# Changing a minibinder against an Aneurinibacillus phage protein

The target, a phage protein from Aneurinibacillus (possibly one domain of it): MIDGLINGMDPYDYTLFQRAKIERRVKGDDKYNPKSKIEKIAEDVPCGIGNKTGTATAIRDGIGNVEVQQLYLMHTRFPDIKAGDIITVTGGGVVFGKYRAAPPYPVMDEKGVHHYEITLEVTNDA

The starting binder, 90 residues long: QSFYELYEEGRQLMKEFLRLLEKGELTKKQAKSFYRQLSRVVKRLKKLENQDISEEEKKKIEYFISIVEIFMEAIRSEMIKRGYISESDQ

In silico complex, binder last:
């Protein structure tokens, strides 16, 4: 039966041809030295990334300059990304870069969350 | 051209693009061709969506359009990173 999702396959999965490594700044577990540390949350996470014209945001820094920051949209089925996570994206044998994640937006269908959309900000801290 | 035919056309284009990408055999000319062909699939799907069809079928068409458009943006991003085009490419 053909009704748009032929043979039960979800064509969304074709779009997940990049890979993400996800790292998170967490509080250290040494109560005498509670400095944060970077923990690897996941690697080789299937994802897709797009570079959208017009998504750049002007940002005023603390010394009066205006900076236009490039924004990318990442999507994935992976459910454990949080705002502030450090995302490193690779695909097709190239490195796209290192980014900071905005809060994930769940994209819903009739069965629940279908995937997440995550705005990625280009970070100068890379 | 029916939704089934357009769906299969789009799906086969996406599969072939991925095959070439995985083998490291994707050329600049091929990537542009895939983008162009997928763009035509989207155009034809949007025309079909405007016909007198059920809301159920319209939802399926809209979903597939969104998928193809995501894939096309990923092709563009890949081409930029490979140096095939630039963000300001003419």
């Amino acid at each position: 039966m053909i009704d748009g999702l032929i043979n039960g396959m979800d064509p969304y999965d074709y779009t997940l041809f990049q890979r993400a490594k996800i790292e998170r700044r967490v509080k250290g577990d040494d109560k005498y030295n509670p400095k944060s540390k970077i923990e690897k949350i996941a690697e080789d996470v299937p994802c897709g990334i797009g570079n959208k014209t017009g998504t750049a945001t002007a940002i005023r820094d603390g010394i009066g300059n205006v900076e236009v920051q490039q924004l990318y949209l990442m999507h994935t089925r992976f459910p454990d990304i949080k705002a502030g996570d450090i995302i490193t994206v690779t695909g097709g044998g190239v490195v796209f870069g290192k980014y900071r994640a905005a809060p994930p937006y769940p994209v819903m269908d009739e069965k629940g969350v279908h995937h997440y959309e995550i705005t990625l900000e280009v970070t100068n801290d890379a | 051209q029916s939704f089934y035919e357009l769906y299969e056309e789009g799906r086969q284009l996406m599969k072939e693009f991925l095959r070439l990408l995985e083998k490291g055999e994707l050329t600049k000319k091929q990537a542009k061709s895939f983008y162009r062909q997928l763009s035509r699939v989207v155009k034809r799907l949007k025309k079909l969506e405007n016909q007198d069809i059920s809301e159920e079928e319209k939802k399926k068409i809209e979903y597939f359009i969104s998928i193809v458009e995501i894939f096309m943006e990923a092709i563009r991003s890949e081409m930029i990173k490979r140096g095939y085009i630039s963000e300001s490419d003419q």

The binder meets the target with its first and third helices. The site runs from target Leu5 and Ile6 across a helical stretch bearing Pro11, Tyr14 and Thr15, then past Phe17 to strands carrying Gly50, Asn51, His75 and Phe96.

All structures and binding outcomes here are computed predictions, not measurements. Every change is to the binder, and each mutant is compared with the current lead, initially the starting design.

## Leucine in place of Tyr7, histidine in place of Leu21

How do these two changes in helix 1 fare?

Prediction: The mutant ranks far worse, with no reliable bound arrangement. In the current lead, Tyr7 lies against target Leu5, Ile6 and Pro11, and Leu21 against target Phe17 and Gly92. Shrinking one side chain or making the other polar could weaken this packing, but their effects cannot be separated.

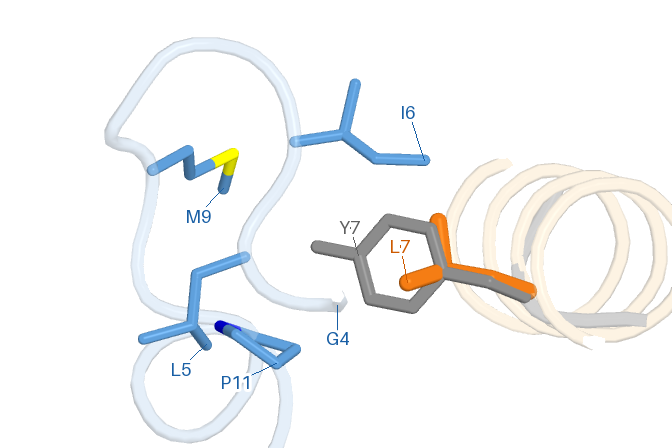
Leucine in place of Tyr7, overlaid on the earlier pose near target Leu5, Ile6 and Pro11, with the old side chain gray, the new one orange and the target blue. Here and below, any dashes link polar atoms that lie close in one sampled model; the text goes by what most predictions agree on, which may be fewer bonds.

## Tyrosine in place of both Glu8 and Phe71

What does a new tyrosine in each contacting helix do?

Prediction: Binding is predicted to be far worse, and the mutant's placement is uncertain. Glu8 only grazes target Ile6, whereas Phe71 nestles against target Tyr14, Thr15 and Phe17. An added hydroxyl might fit poorly there, though either change could be responsible.

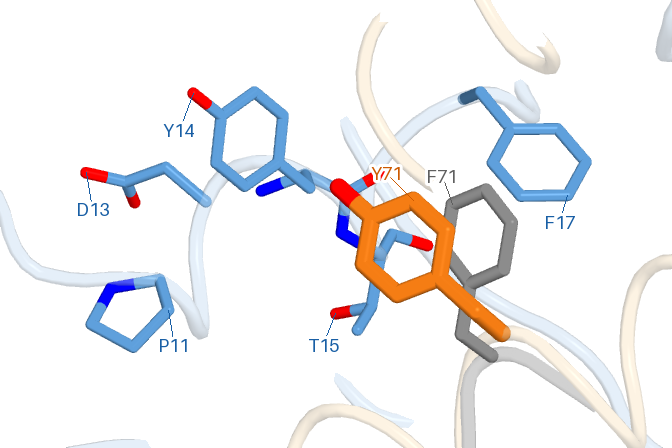
Tyrosine in place of Phe71, overlaid on the earlier pose near target Tyr14, Thr15 and Phe17.

## Arginine in place of Met14, tyrosine in place of Leu18

How does the middle of helix 1 take these changes?

Prediction: The mutant underperforms badly in silico and finds no convincing pose. Both original side chains rest on target Tyr14, and Leu18 also meets target Phe17. Added charge, added bulk or both may disrupt this hydrophobic patch.

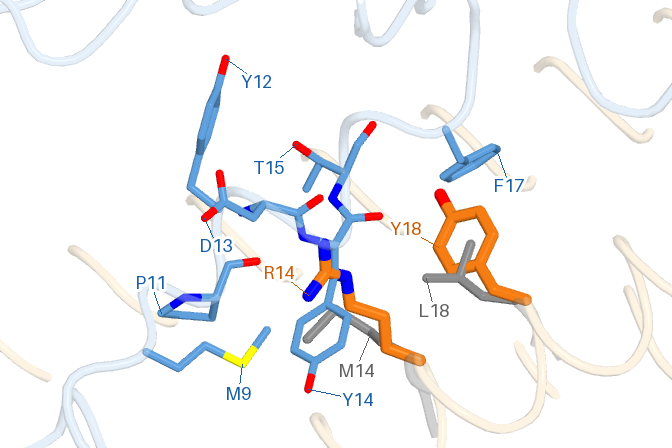
Arginine in place of Met14 and tyrosine in place of Leu18, overlaid on the earlier pose near target Tyr14 and Phe17.

## Histidine in place of Lys81

What follows from a ring late in helix 3?

Prediction: The change is predicted to improve binding greatly. Histidine gives up lysine's contact with target Val94 but still packs against target Phe96 and hydrogen bonds to its backbone. A compact ring may suit that aromatic neighbor better than a flexible, charged chain.

Nearby, binder Ser77 and the backbone of Ala74 gain hydrogen bonds to the target's Ile49 backbone and Gln18, respectively. Binder Glu78 reaches target Phe17, while Glu73 loses target Gly50 and Asn51. This mutant becomes the current lead.

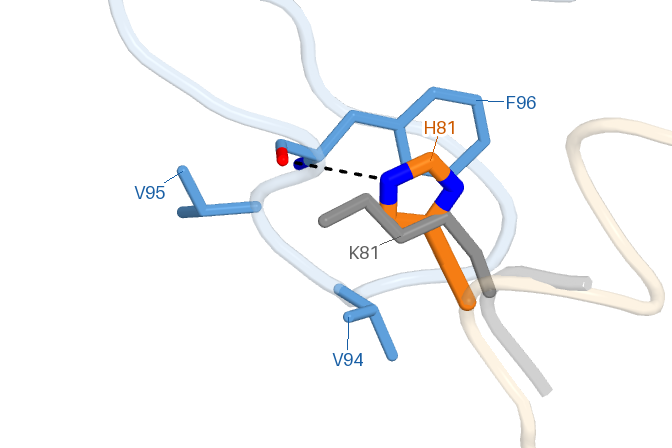
Histidine in place of Lys81, beside target Val94 and Phe96.

## Phenylalanine in place of Tyr7

Does the hydroxyl at this helix 1 position matter?

Prediction: The mutant ranks about the same. Phenylalanine keeps the contact with target Leu5 and loses that with Ile6, suggesting the hydroxyl contributes little. Tyr7 stays.

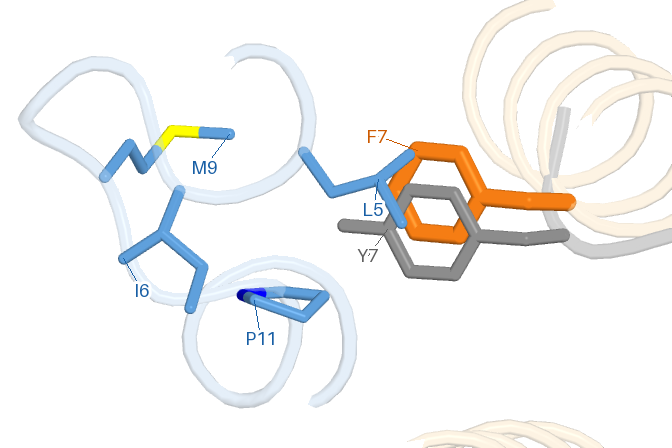
Phenylalanine in place of Tyr7, near target Leu5 and Ile6.

## Asparagine in place of Ala74

What does a larger, polar side chain do midway along helix 3?

Prediction: This mutant outperforms the current lead in silico. Alanine touches target Phe17, and its backbone hydrogen bonds to target Gln18. Asparagine keeps both interactions, reaches target Gly48, and hydrogen bonds to the target's His75 and Thr15 backbone. It appears to fill space that alanine leaves empty. Binder Glu78 loses a hydrogen bond to the target's Gly92 backbone, but Asn74 is carried forward.

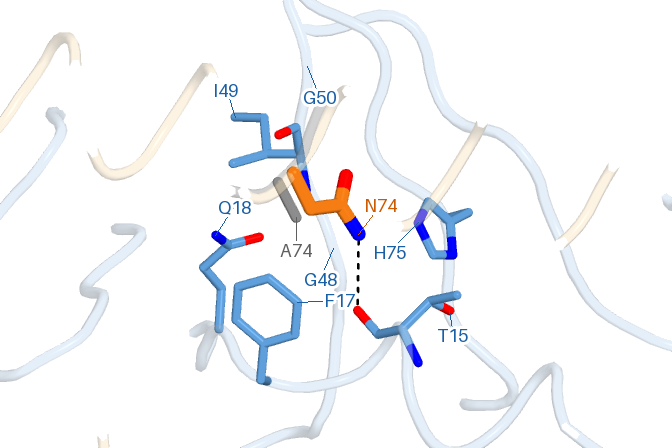
Asparagine in place of Ala74, among target Thr15, Phe17, Gly48 and His75.

## Glutamine in place of Glu78

Does this helix 3 position need its charge?

Prediction: Predicted binding is essentially unchanged. Glutamine retains the hydrogen bond to target Gln18 and the packing against Phe96, loses target Phe17, and bonds to the target's Gly91 backbone. A neutral polar group with the same reach seems sufficient. The current lead keeps Glu78.

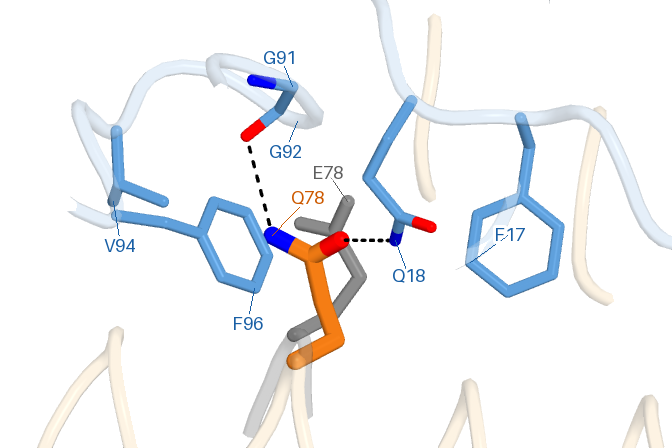
Glutamine in place of Glu78, near target Gln18, Gly91 and Phe96.

## Leucine in place of His81

How does an aliphatic side chain compare with the ring?

Prediction: Leucine is predicted to impair binding. Both residues pack against target Phe96, but with leucine the binder's Leu21, Asn74 and Glu78 lose interactions with target Gly92, Gln18 and Phe17, respectively. Histidine may seat the helix better, and it stays.

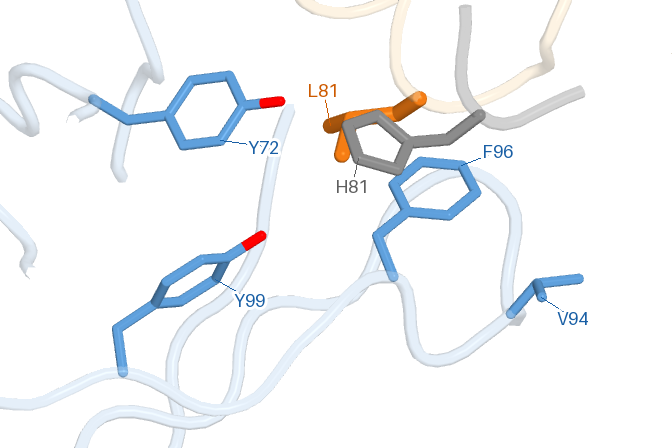
Leucine in place of His81, beside target Phe96.

## Tyrosine in place of Arg76

What does an aromatic ring do at the edge of helix 3?

Prediction: The ranking holds level, and Arg76 remains. Either side chain only brushes target Asn51, which may explain the indifference. Elsewhere, binder Arg82 gains target Val94, while Tyr7 and Glu87 lose target Pro11 and Tyr72.

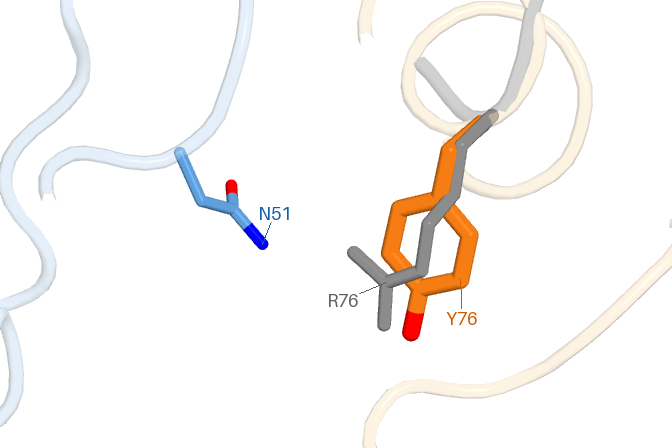
Tyrosine in place of Arg76, near target Asn51.

## Glutamate in place of Ser77, asparagine in place of Glu78

What happens when one helix 3 residue grows and its neighbor shrinks?

Prediction: The pair ranks far worse. Ser77 sits against target Ile49 and hydrogen bonds to its backbone, whereas glutamate lies against target Gly50 and Tyr72. Asn78 loses the bond to target Gln18 and scarcely reaches target Gly91 and Phe96. Binder Asn74 also loses interactions with target Gln18 and Gly48. Crowding at 77, short reach at 78 or both could be the cause.

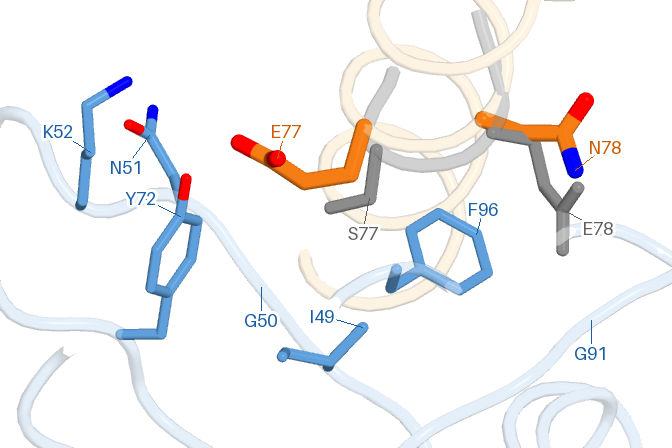
Glutamate in place of Ser77 and asparagine in place of Glu78, near target Ile49, Gly50, Tyr72 and Phe96.

## Valine in place of Ile80

Does trimming this helix 3 side chain register?

Prediction: The mutant performs about equally in silico. Isoleucine barely reaches target Asn51 and valine makes no lasting target contact, so there is probably little to lose. Ile80 is retained.

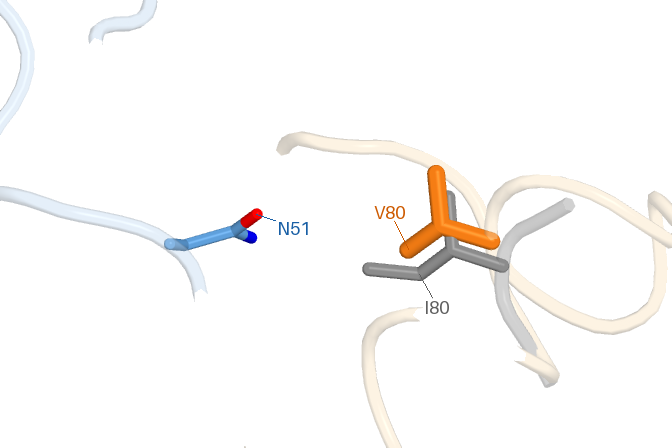
Valine in place of Ile80, near target Asn51.

## Lysine in place of His81

How does the original residue fare alongside Asn74?

Prediction: The reversal is predicted to bind far worse. Lysine packs against target Val94 and Phe96 and bonds to the Phe96 backbone, yet binder Asn74, Ser77 and Glu78 lose interactions with target Gln18, Ile49 and Phe17, respectively. As with leucine, the cost seems to lie in how the neighboring residues sit. His81 stays.

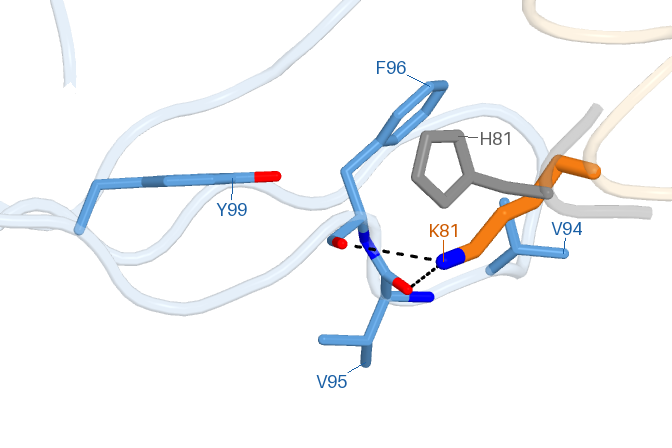
Lysine in place of His81, beside target Val94 and Phe96.

## Arginine in place of Lys59

What does a different positive side chain do early in helix 3?

Prediction: The ranking hardly moves. Lysine has no persistent target contact, while arginine reaches target Ile2. This peripheral contact apparently adds little, and Lys59 remains.

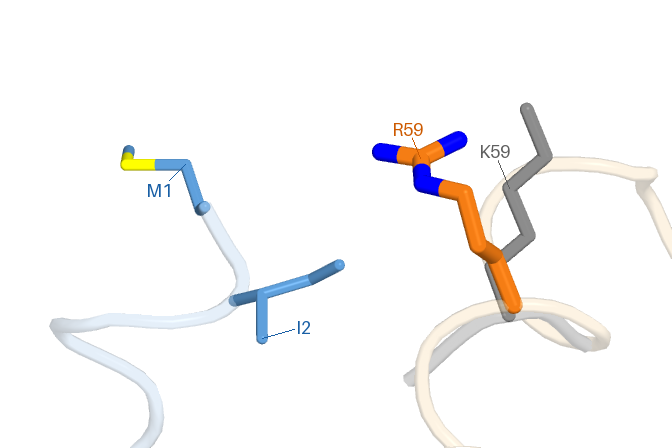
Arginine in place of Lys59, near target Met1 and Ile2.

## Methionine in place of Asn74, asparagine in place of Glu78

How do these changes, one helical turn apart, fare together?

Prediction: They are predicted to impair binding severely. Methionine packs against target Thr15, Phe17 and Gly48 but makes none of Asn74's hydrogen bonds. Asn78 again lacks the bond to target Gln18, and binder Ser77 loses target Ile49. Both mutants containing Asn78 rank far worse, which casts suspicion on it, but neither tests it alone.

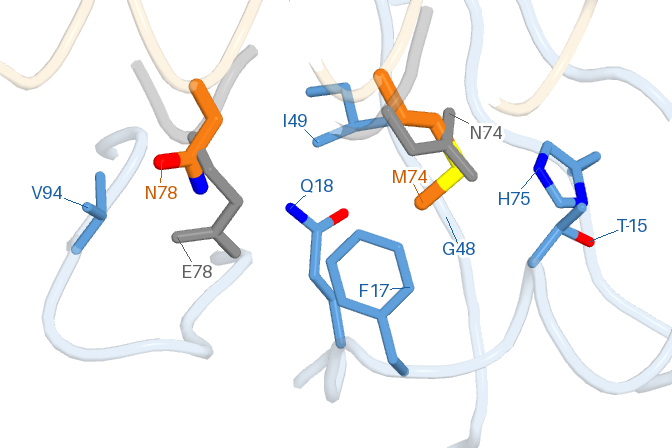
Methionine in place of Asn74 and asparagine in place of Glu78, near target Thr15, Phe17, Gln18 and Gly48.

## Isoleucine in place of Arg11, phenylalanine in place of Asn74

What comes of a hydrophobic change in each contacting helix?

Prediction: The mutant is predicted to bind better. Ile11 rests on target Tyr14, as arginine does. Phe74 trades asparagine's side-chain hydrogen bonds for broad packing against target Thr15, Phe17, Gly48, Ile49, Gly50 and His75, keeping the backbone bond to target Gln18. Binder Glu78 regains its bond to the target's Gly92 backbone.

Glycines leave the target's backbone exposed, a plausible bed for a flat ring, although the gain cannot be assigned to either change alone. Both enter the current lead.

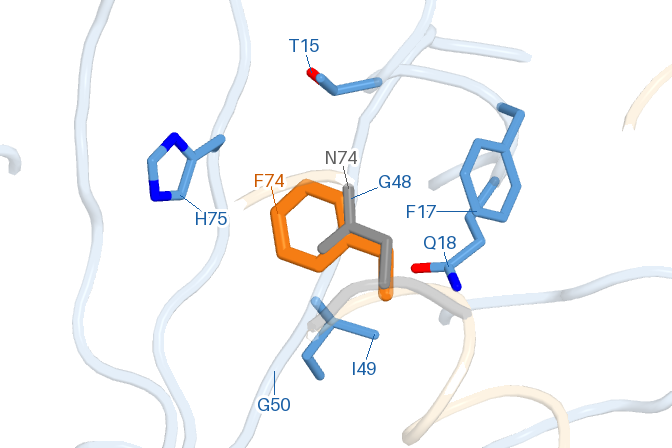
Phenylalanine in place of Asn74, among target Thr15, Phe17, Gly48, Ile49, Gly50 and His75.

## Aspartate in place of Glu87

What does a shorter acid do in the loop after helix 3?

Prediction: Modelled binding stays about the same. The side chain's hydrogen bond moves from target Tyr72 to target Asn51, perhaps an even exchange for a flexible tail. Glu87 is kept.

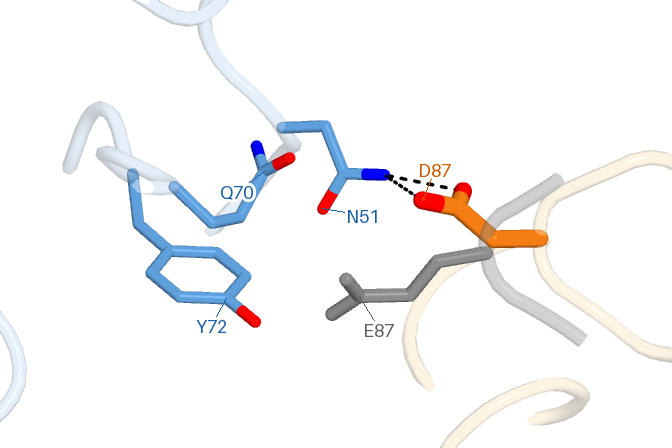
Aspartate in place of Glu87, near target Asn51 and Tyr72.

## Leucine in place of Lys15

Does an uncharged side chain make a difference here in helix 1?

Prediction: The mutant neither outperforms nor underperforms in silico. Both residues lie against target Tyr14, and lysine's hydrocarbon stem may already supply what leucine offers. Lys15 stays.

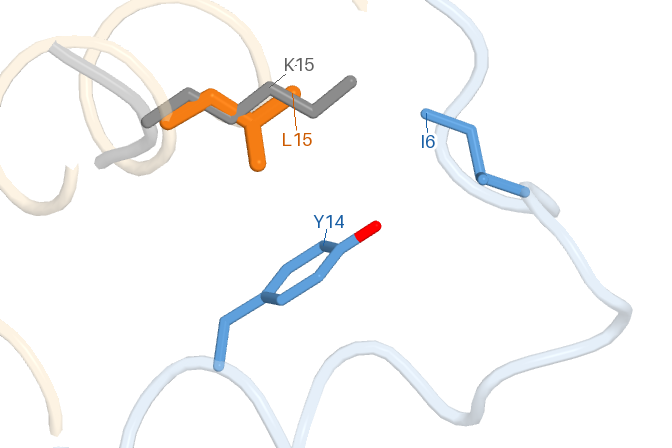
Leucine in place of Lys15, beside target Tyr14.

## Glutamine in place of Phe74

How does a long amide compare with the aromatic ring?

Prediction: Glutamine ranks worse. Like asparagine, it hydrogen bonds to the target's His75 and Thr15 backbone, but it lacks phenylalanine's packing on target Ile49 and Gly50. With Ile11 present in both designs, this comparison isolates position 74 and suggests that the ring's coverage outweighs glutamine's bonds. Phe74 stays.

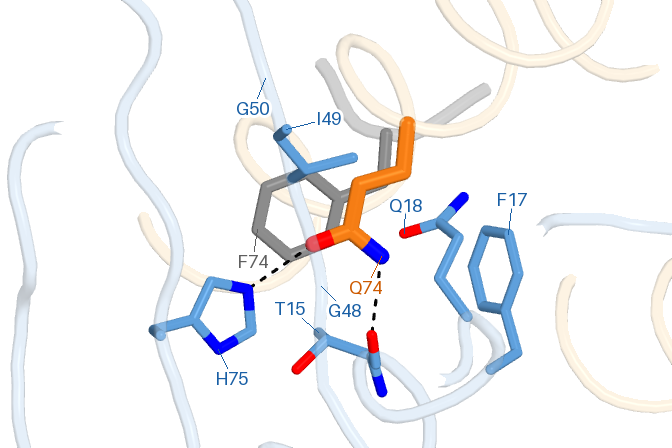
Glutamine in place of Phe74, among target Thr15, Phe17, Gln18 and His75.

## Valine in place of Ile70

What does a smaller branched residue do in the middle of helix 3?

Prediction: The two rank about equally. Valine preserves the packing against target Thr15 and His75, so isoleucine's extra carbon seems dispensable. The current lead keeps Ile70.

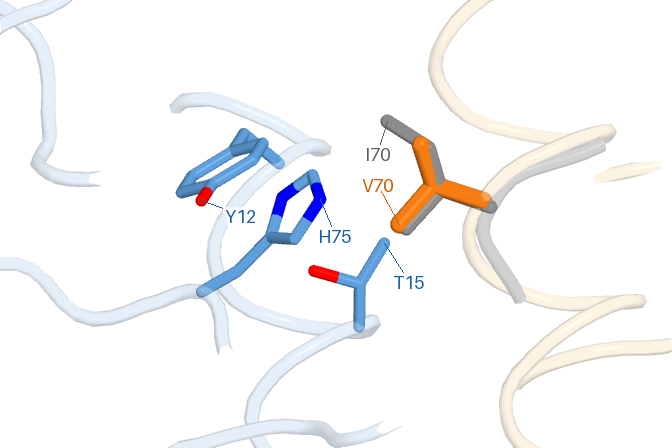
Valine in place of Ile70, beside target Thr15 and His75.

## The final design

The best design carries isoleucine in place of Arg11, phenylalanine in place of Ala74 and histidine in place of Lys81. It ranks far better than the start, and its interface is predicted with confidence.

Its sequence: QSFYELYEEGIQLMKEFLRLLEKGELTKKQAKSFYRQLSRVVKRLKKLENQDISEEEKKKIEYFISIVEIFMEFIRSEMIHRGYISESDQ

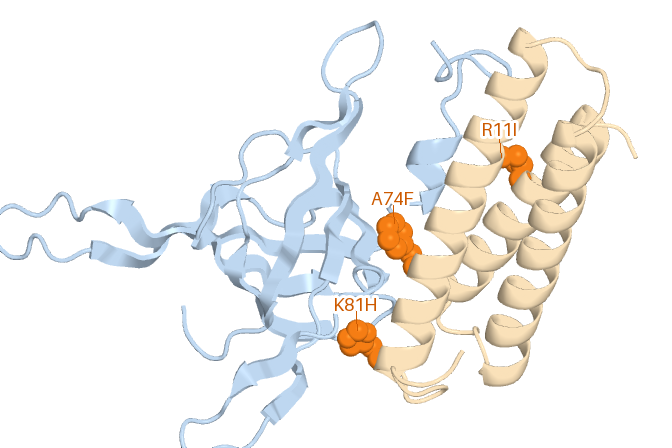
The final complex, with the target pale blue, the binder pale orange and the side chains that differ from the start as orange spheres.

## What this target wants from a binder

The predictions favor rings at two positions in helix 3. Histidine at 81, against target Phe96, is the best-supported choice, ranking above leucine and far above lysine. At 74, facing target Thr15, Phe17, Gly48 to Gly50 and His75, asparagine ranks above alanine and phenylalanine above glutamine. Between these positions, the favored designs keep a small serine at 77 for the target's Ile49 backbone and glutamate or glutamine at 78 to reach target Gln18.

They also keep hydrophobic binder residues Met14, Leu18, Leu21 and Phe71 around target Tyr14 and Phe17, and an aromatic residue at 7 against target Leu5. Binder Tyr63, Phe64 and Ile67 cover target Pro11, with Tyr63 hydrogen bonding to target Asp10 and His114, though these positions go untested.

Adding charge or polarity to the hydrophobic patch, enlarging Ser77 and shortening Glu78 all look worth avoiding, with the caution that the evidence comes from paired changes. The substitutions tried at binder positions 15, 59, 70, 76, 80 and 87 leave predicted binding about the same.